Q: The target is adenosylhomocysteine nucleosidase from an Oscillospiraceae bacterium.

Target sequence: MGIAGGIAKDLHTLDVVIGGEVFYHDYTPDTLLKKYYPFQNRYTCDKKLQGIASSVCRSTPEVAHFRIGNIASGDCFVEAKDTKDHIREDLDGVCCEMEGAAIGHTCYLNKVPFLIVRCISDLADEDAPMAYDEFEKKASILSNHVVEGILKAI

Starting minibinder: MERRRFRLELFPVSEDEARLIAIRLGPPPPVISVSIPNAPRSRRRYLEELQRLLERSGIEVEAELV

A model of the two together, with the target as the first chain:
């Protein structure tokens, strides 16, 4: 089972999320994050980079659907419905993974602009299953083109 | 004049997923992280193909498989 990616109901396997904000969803959060600099648990991806990535996705045929959205990060996989509902409804997250907020946190502390881009990999969808080999092939081609486009623009 | 130059690091984060981190070498040094499928037999091939693609576009690449 891959990392569960999609939280928003409009996201399907191979869709791309360009990070708006990245945030920790599972820290005992108020106590720890409030007590230490920078006193926040959400970090904004660079707006110029978001725009570049959007432009690249629009011009990349392999990307059928993409959006800017907020990415939840945690130390464990998000599989519980209640947790997914909380992320979507209360925290405004559209997908989840495990490292985006940590990357954003570190970049923020070092004053480095950053961008997080994620490809949705919900391979357990019974209504539209995709074999891992098919996903891996398509996602690898997609990510190559998206990365190339972004790096050529910056 | 100065050619764009990037460091790429690719590392596994789970059985099914890897992370590509791309850092532009030189100021300012933006960091870009992208999800990549983690196929154990193909991580090196993926990175080599991406490096070749970027170098054909005139981008210098330092690549590391972690």

A: All structures and binding outcomes here are computed, not measured.

Q: Tighter or looser binding after the binder mutations R4→K and S35→T?

A: Much tighter, by prediction. Loop residue K4 hydrogen-bonds to the backbone of target L151 as well as K152. In strand 3, T35 extends the backbone pairing from target V117 to C119. Threonine favors strands and may steady that pairing, though neither mutation is seen alone. This design becomes the reference.

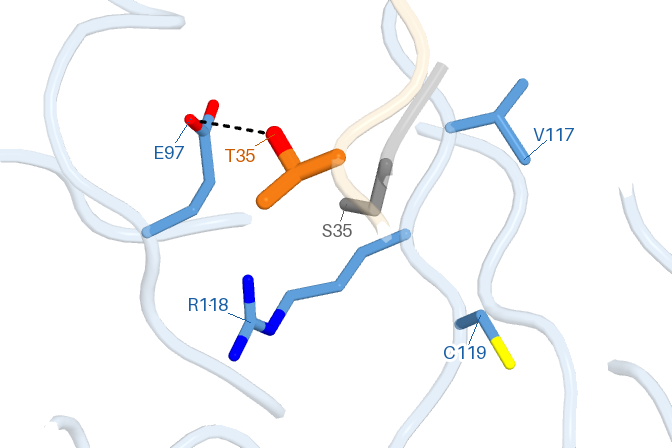
S35→T beside target V117, R118 and C119, with the old side chain gray, the new one orange and target residues blue. Only one of the repeated predictions is pictured each time, with dashes for its possible hydrogen bonds; the text goes by what most predictions agree on, which may be fewer bonds.

Q: Imagine the reference with L8→E, V13→P, E49→N and L53→I. How would its affinity compare?

A: Predicted affinity is far lower, with no reliable bound structure. In the reference, V13 rests on target M98 and L53 on target E148, while the other two hardly reach the target. Proline or a new charge could disturb strand 1, but the cause is unresolved.

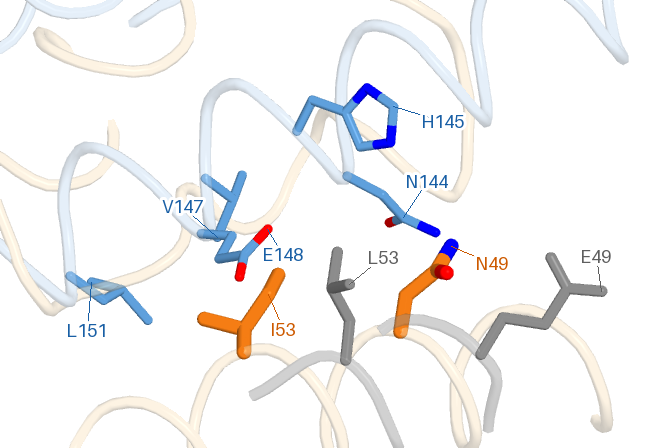
L53→I and E49→N, overlaid on the reference pose, near target N144 and E148.

Q: How do F6→S and I32→F alter recognition of the target?

A: Predicted recognition worsens sharply, and the binder finds no convincing placement. F6 in strand 1 covers target L151 and I154, and I32 in strand 3 meets target L115 and I154. Serine probably leaves this hydrophobic patch exposed, while phenylalanine may crowd it.

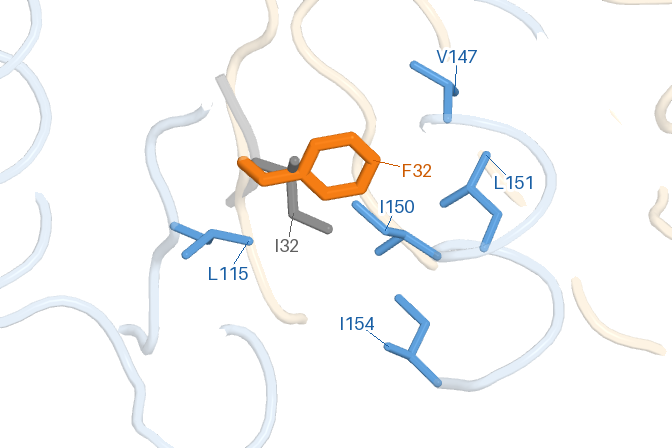
I32→F among target L115, I150, L151 and I154.

Q: Would skipping P37→E mean missing a better binder?

A: No, it is predicted to bind about the same. At the end of strand 3, proline nestles against target C119, S121, F135 and A139. Glutamate instead forms a salt bridge with target R118 and hydrogen bonds with S121, but approaches the negative D122. The gains and costs seem to cancel.

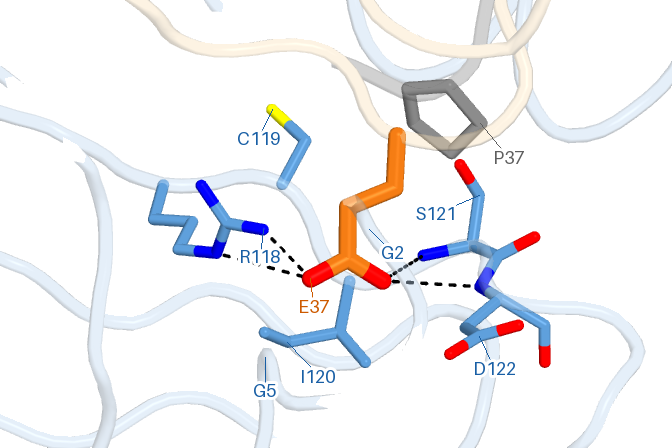
P37→E near target R118, S121 and D122.

Q: Is P30→I better, worse or the same for binding?

A: Better, in the prediction. Proline only grazes the target at the start of strand 3, whereas isoleucine packs against target L49 and I154. Neighboring P29, V31 and I32 also gain contacts, suggesting that a branched hydrophobic residue seats the strand more snugly. This is the new reference.

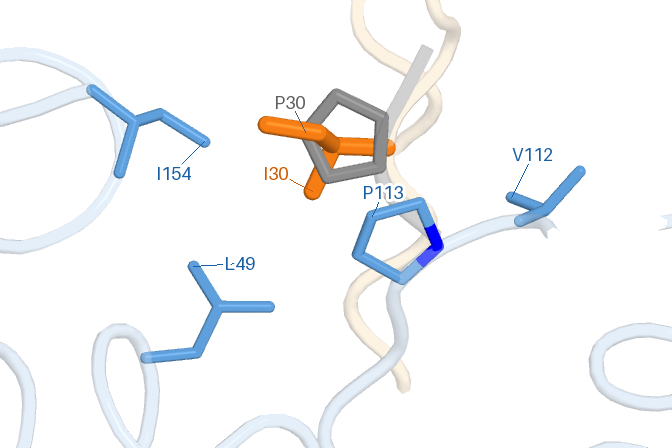
P30→I beside target L49, V112, P113 and I154.

Q: Tighter or looser with E17→T, R19→V, S42→V and L53→R?

A: Tighter, as modelled. In strand 2, E17 and R19 give up salt bridges to target R118 and E97. T17 now hydrogen-bonds to the backbone of target G2, and V19 stays against target E99. On the helix, V42 trades a hydrogen bond with target E136 for packing. R53 keeps leucine's contact with target E148, adding a salt bridge there and a hydrogen bond to N144. Credit cannot be divided, and all four carry forward.

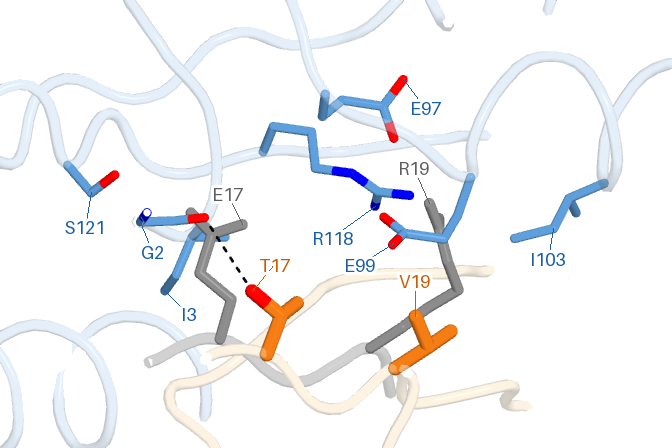
R19→V and E17→T near target G2, E97, E99 and R118.

Q: Suppose the reference carries L8→E, V42→R, Y46→H and E49→D. What happens to affinity?

A: It is predicted to fall steeply, with no dependable pose. In the reference, V42 touches target E136 and Y46 lies across target S140, S143 and N144, while the other two are marginal. The smaller histidine may weaken the helix's seat, although L8→E recurs from an earlier large loss and is also suspect.

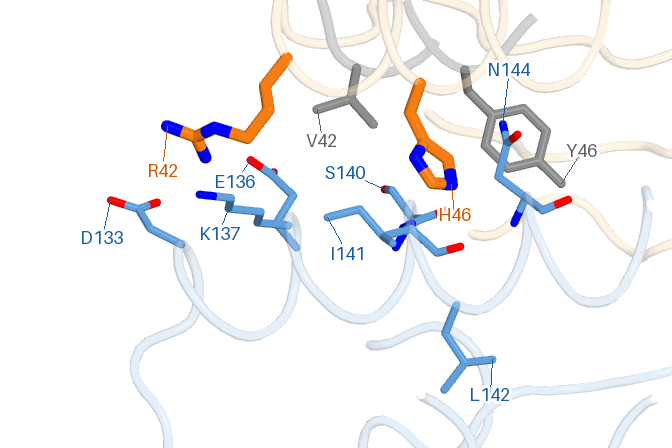
Y46→H and V42→R, overlaid on the reference pose, near target E136, S140 and N144.

Q: What do K4→P and L8→F do to recognition?

A: It worsens in the prediction. F8 packs on target L151, which leucine only brushed, but P4 loses lysine's hold on target K152 and I154. I32 also slips off target L151 and I154, so the extra ring apparently fails to compensate.

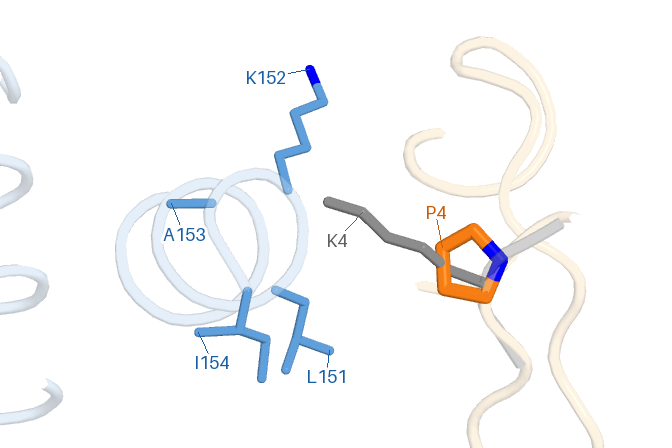
K4→P beside target K152 and I154.

Q: Would passing over K4→N, A39→V, V42→L and R53→H forfeit a better binder?

A: No, predicted binding declines. Loop residue V39 gains contact with target E136, but L42 loses it. N4 no longer bonds to target K152, and H53 touches target E148 without arginine's salt bridge or its hydrogen bond to N144. Shorter reach at 4 and 53 is a plausible cause.

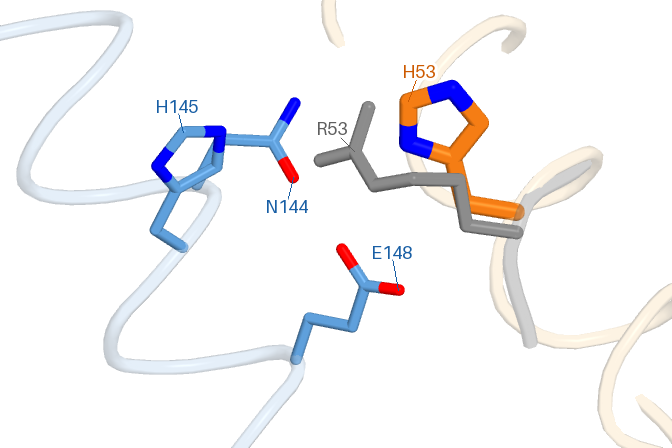
R53→H near target N144 and E148.

Q: Is the design with V13→E, V31→A, T35→E and R53→L better, worse or the same?

A: Worse, by prediction. E35 gains a salt bridge to target R118, but both new glutamates approach target E97, and E13 also neighbors target E99, so repulsion is likely. A31 keeps its backbone pairing without valine's packing on target C107 and V112. L53 gives up arginine's polar bonds.

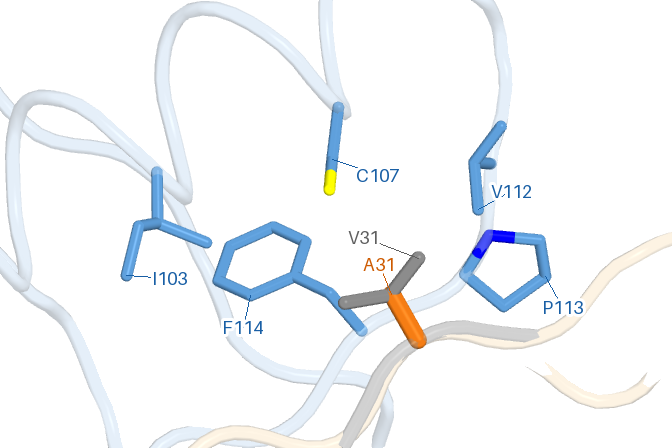
V31→A beside target C107, V112 and P113.

Q: Tighter or looser after V19→I and Y46→F?

A: Neither, really, as modelled. I19 meets target E99 just as valine does. F46 loses the hydrogen bond to target S143 and contact with S140, yet still lies on S143 and N144. The ring seems to matter more than its hydroxyl.

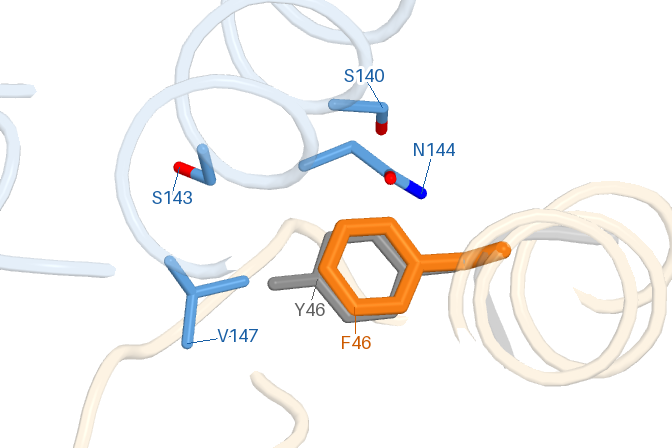
Y46→F near target S140, S143 and N144.

Q: Picture the reference with F6→K, T35→D, A39→R and Y46→Q. How would affinity compare?

A: Predicted affinity is far lower, despite new polar bonds. R39 forms salt bridges with target D133 and E136, and D35 with target R118, though close to the acidic E97 and E99. K6 still reaches target L151 and I154, and Q46 hydrogen-bonds to target S140 and N144. However, both rings are gone and I32 leaves target L49 and L115, so poorer packing may dominate.

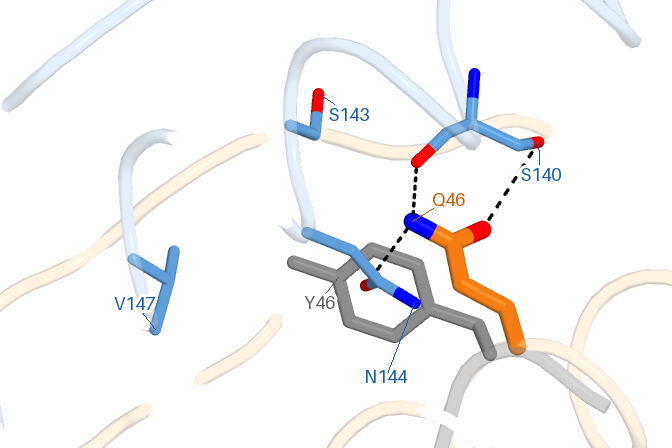
Y46→Q near target S140, S143 and N144.

Q: How does P29→M affect recognition?

A: Predicted recognition is essentially unchanged. Either side chain leans on target V112 from the loop before strand 3, and methionine's length finds no new partner.

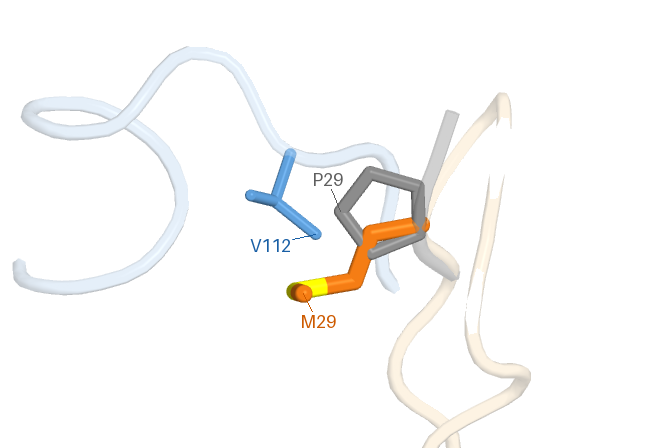
P29→M beside target V112.

Q: Would omitting R24→Y mean overlooking a better binder?

A: No, expected binding is similar. Both residues pack against target I154 from strand 2, so the charge appears dispensable. Nearby, I30 gains contact with target I154 while P29 leaves target V112.

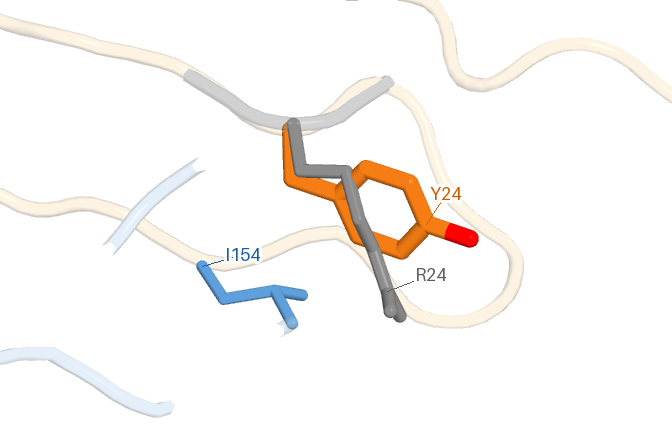
R24→Y beside target I154.

Q: Better, worse or the same with K4→P, F6→A, L50→R and R53→Y?

A: Much worse, in the prediction. P4 and A6 largely vacate the patch around target L151 and I154. On the helix, R50 bonds to target N144 but abandons leucine's packing on V147 and E148, and Y53 has a hydrogen bond to target E148 in place of the salt bridge. Lost hydrophobic cover probably contributes.

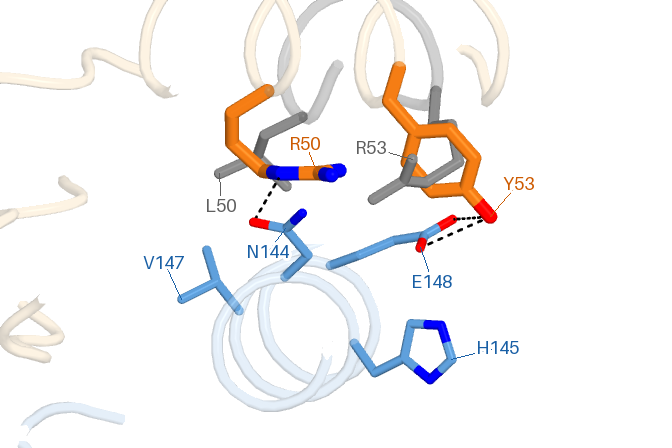
R53→Y and L50→R near target N144, V147 and E148.

Q: Tighter or looser after I32→Y and S33→F?

A: Far looser, as predicted, and the binder shifts position. I32 sits among target L49, L115, I150, L151 and I154, of which tyrosine retains only I154. F33 loses serine's backbone pairing with target L115 and V117. The rings appear too bulky for the strand to lie in place.

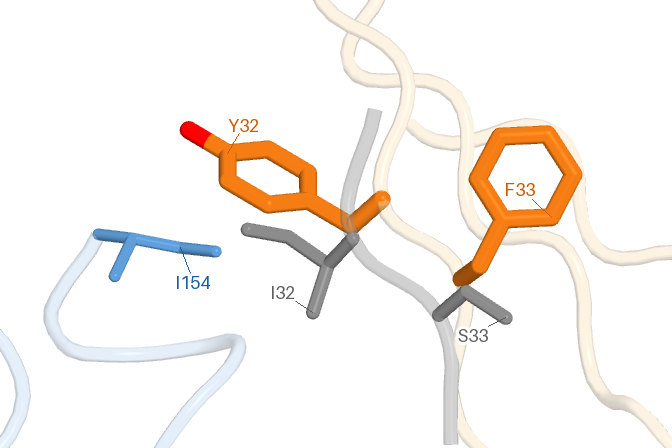
I32→Y and S33→F beside target I154, with the old binder overlaid on the new pose.

Q: If the reference takes Y46→W and E49→R, how does affinity compare?

A: Predicted affinity is comparable. W46 keeps tyrosine's partners and also reaches target V147. R49 forms a hydrogen bond to target N144, which glutamate scarcely touched, and a salt bridge to E148. Meanwhile R53 loses its bond to target N144, so the arginines may be competing. The reference stays.

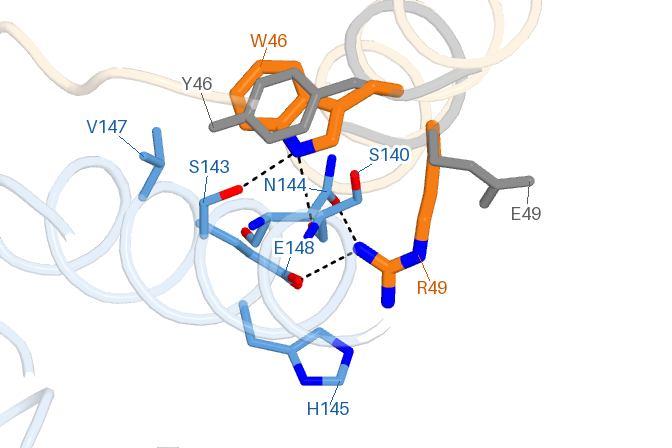
Y46→W and E49→R near target N144, V147 and E148.

Q: Which design is best overall?

A: The one combining R4→K, E17→T, R19→V, P30→I, S35→T, S42→V and L53→R, predicted to bind far better than the start.

Final sequence: MERKRFRLELFPVSEDTAVLIAIRLGPPPIVISVTIPNAPRVRRRYLEELQRRLERSGIEVEAELV

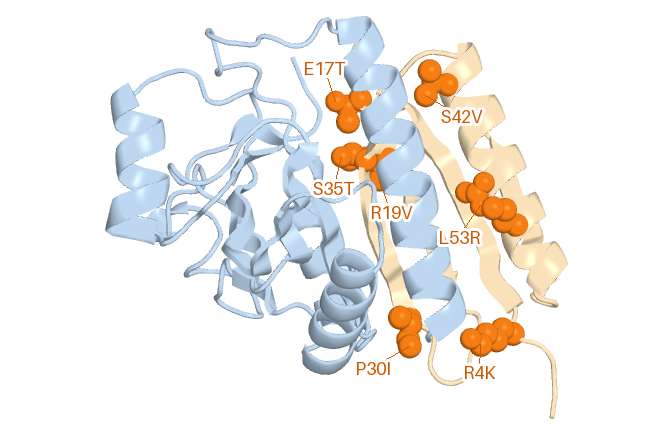
The final complex, with the target pale blue, the binder pale orange and mutated side chains as orange spheres.

Q: What does this target want from a binder?

A: The predictions favor a strand whose backbone pairs with target P113, L115 and V117 through V31 and S33, with branched side chains at binder positions 30, 31, 32 and 35. I32 and F6 cover the hydrophobic patch around target L151 and I154, and K4 bonds to the backbone of target K152. On the helix, they favor a large aromatic at 46, leucine at 50 against target V147, and arginine at 53 facing target E148. Binder positions 24, 29 and 37 tolerate the substitutions tried.

They disfavor rings at 32 and 33, losing the rings at 6 or 46, shortening K4, and acids near target E97 and E99. These warnings all come from combined mutations, so individual blame is uncertain. Extra salt bridges do not appear to make up for lost packing or strand pairing.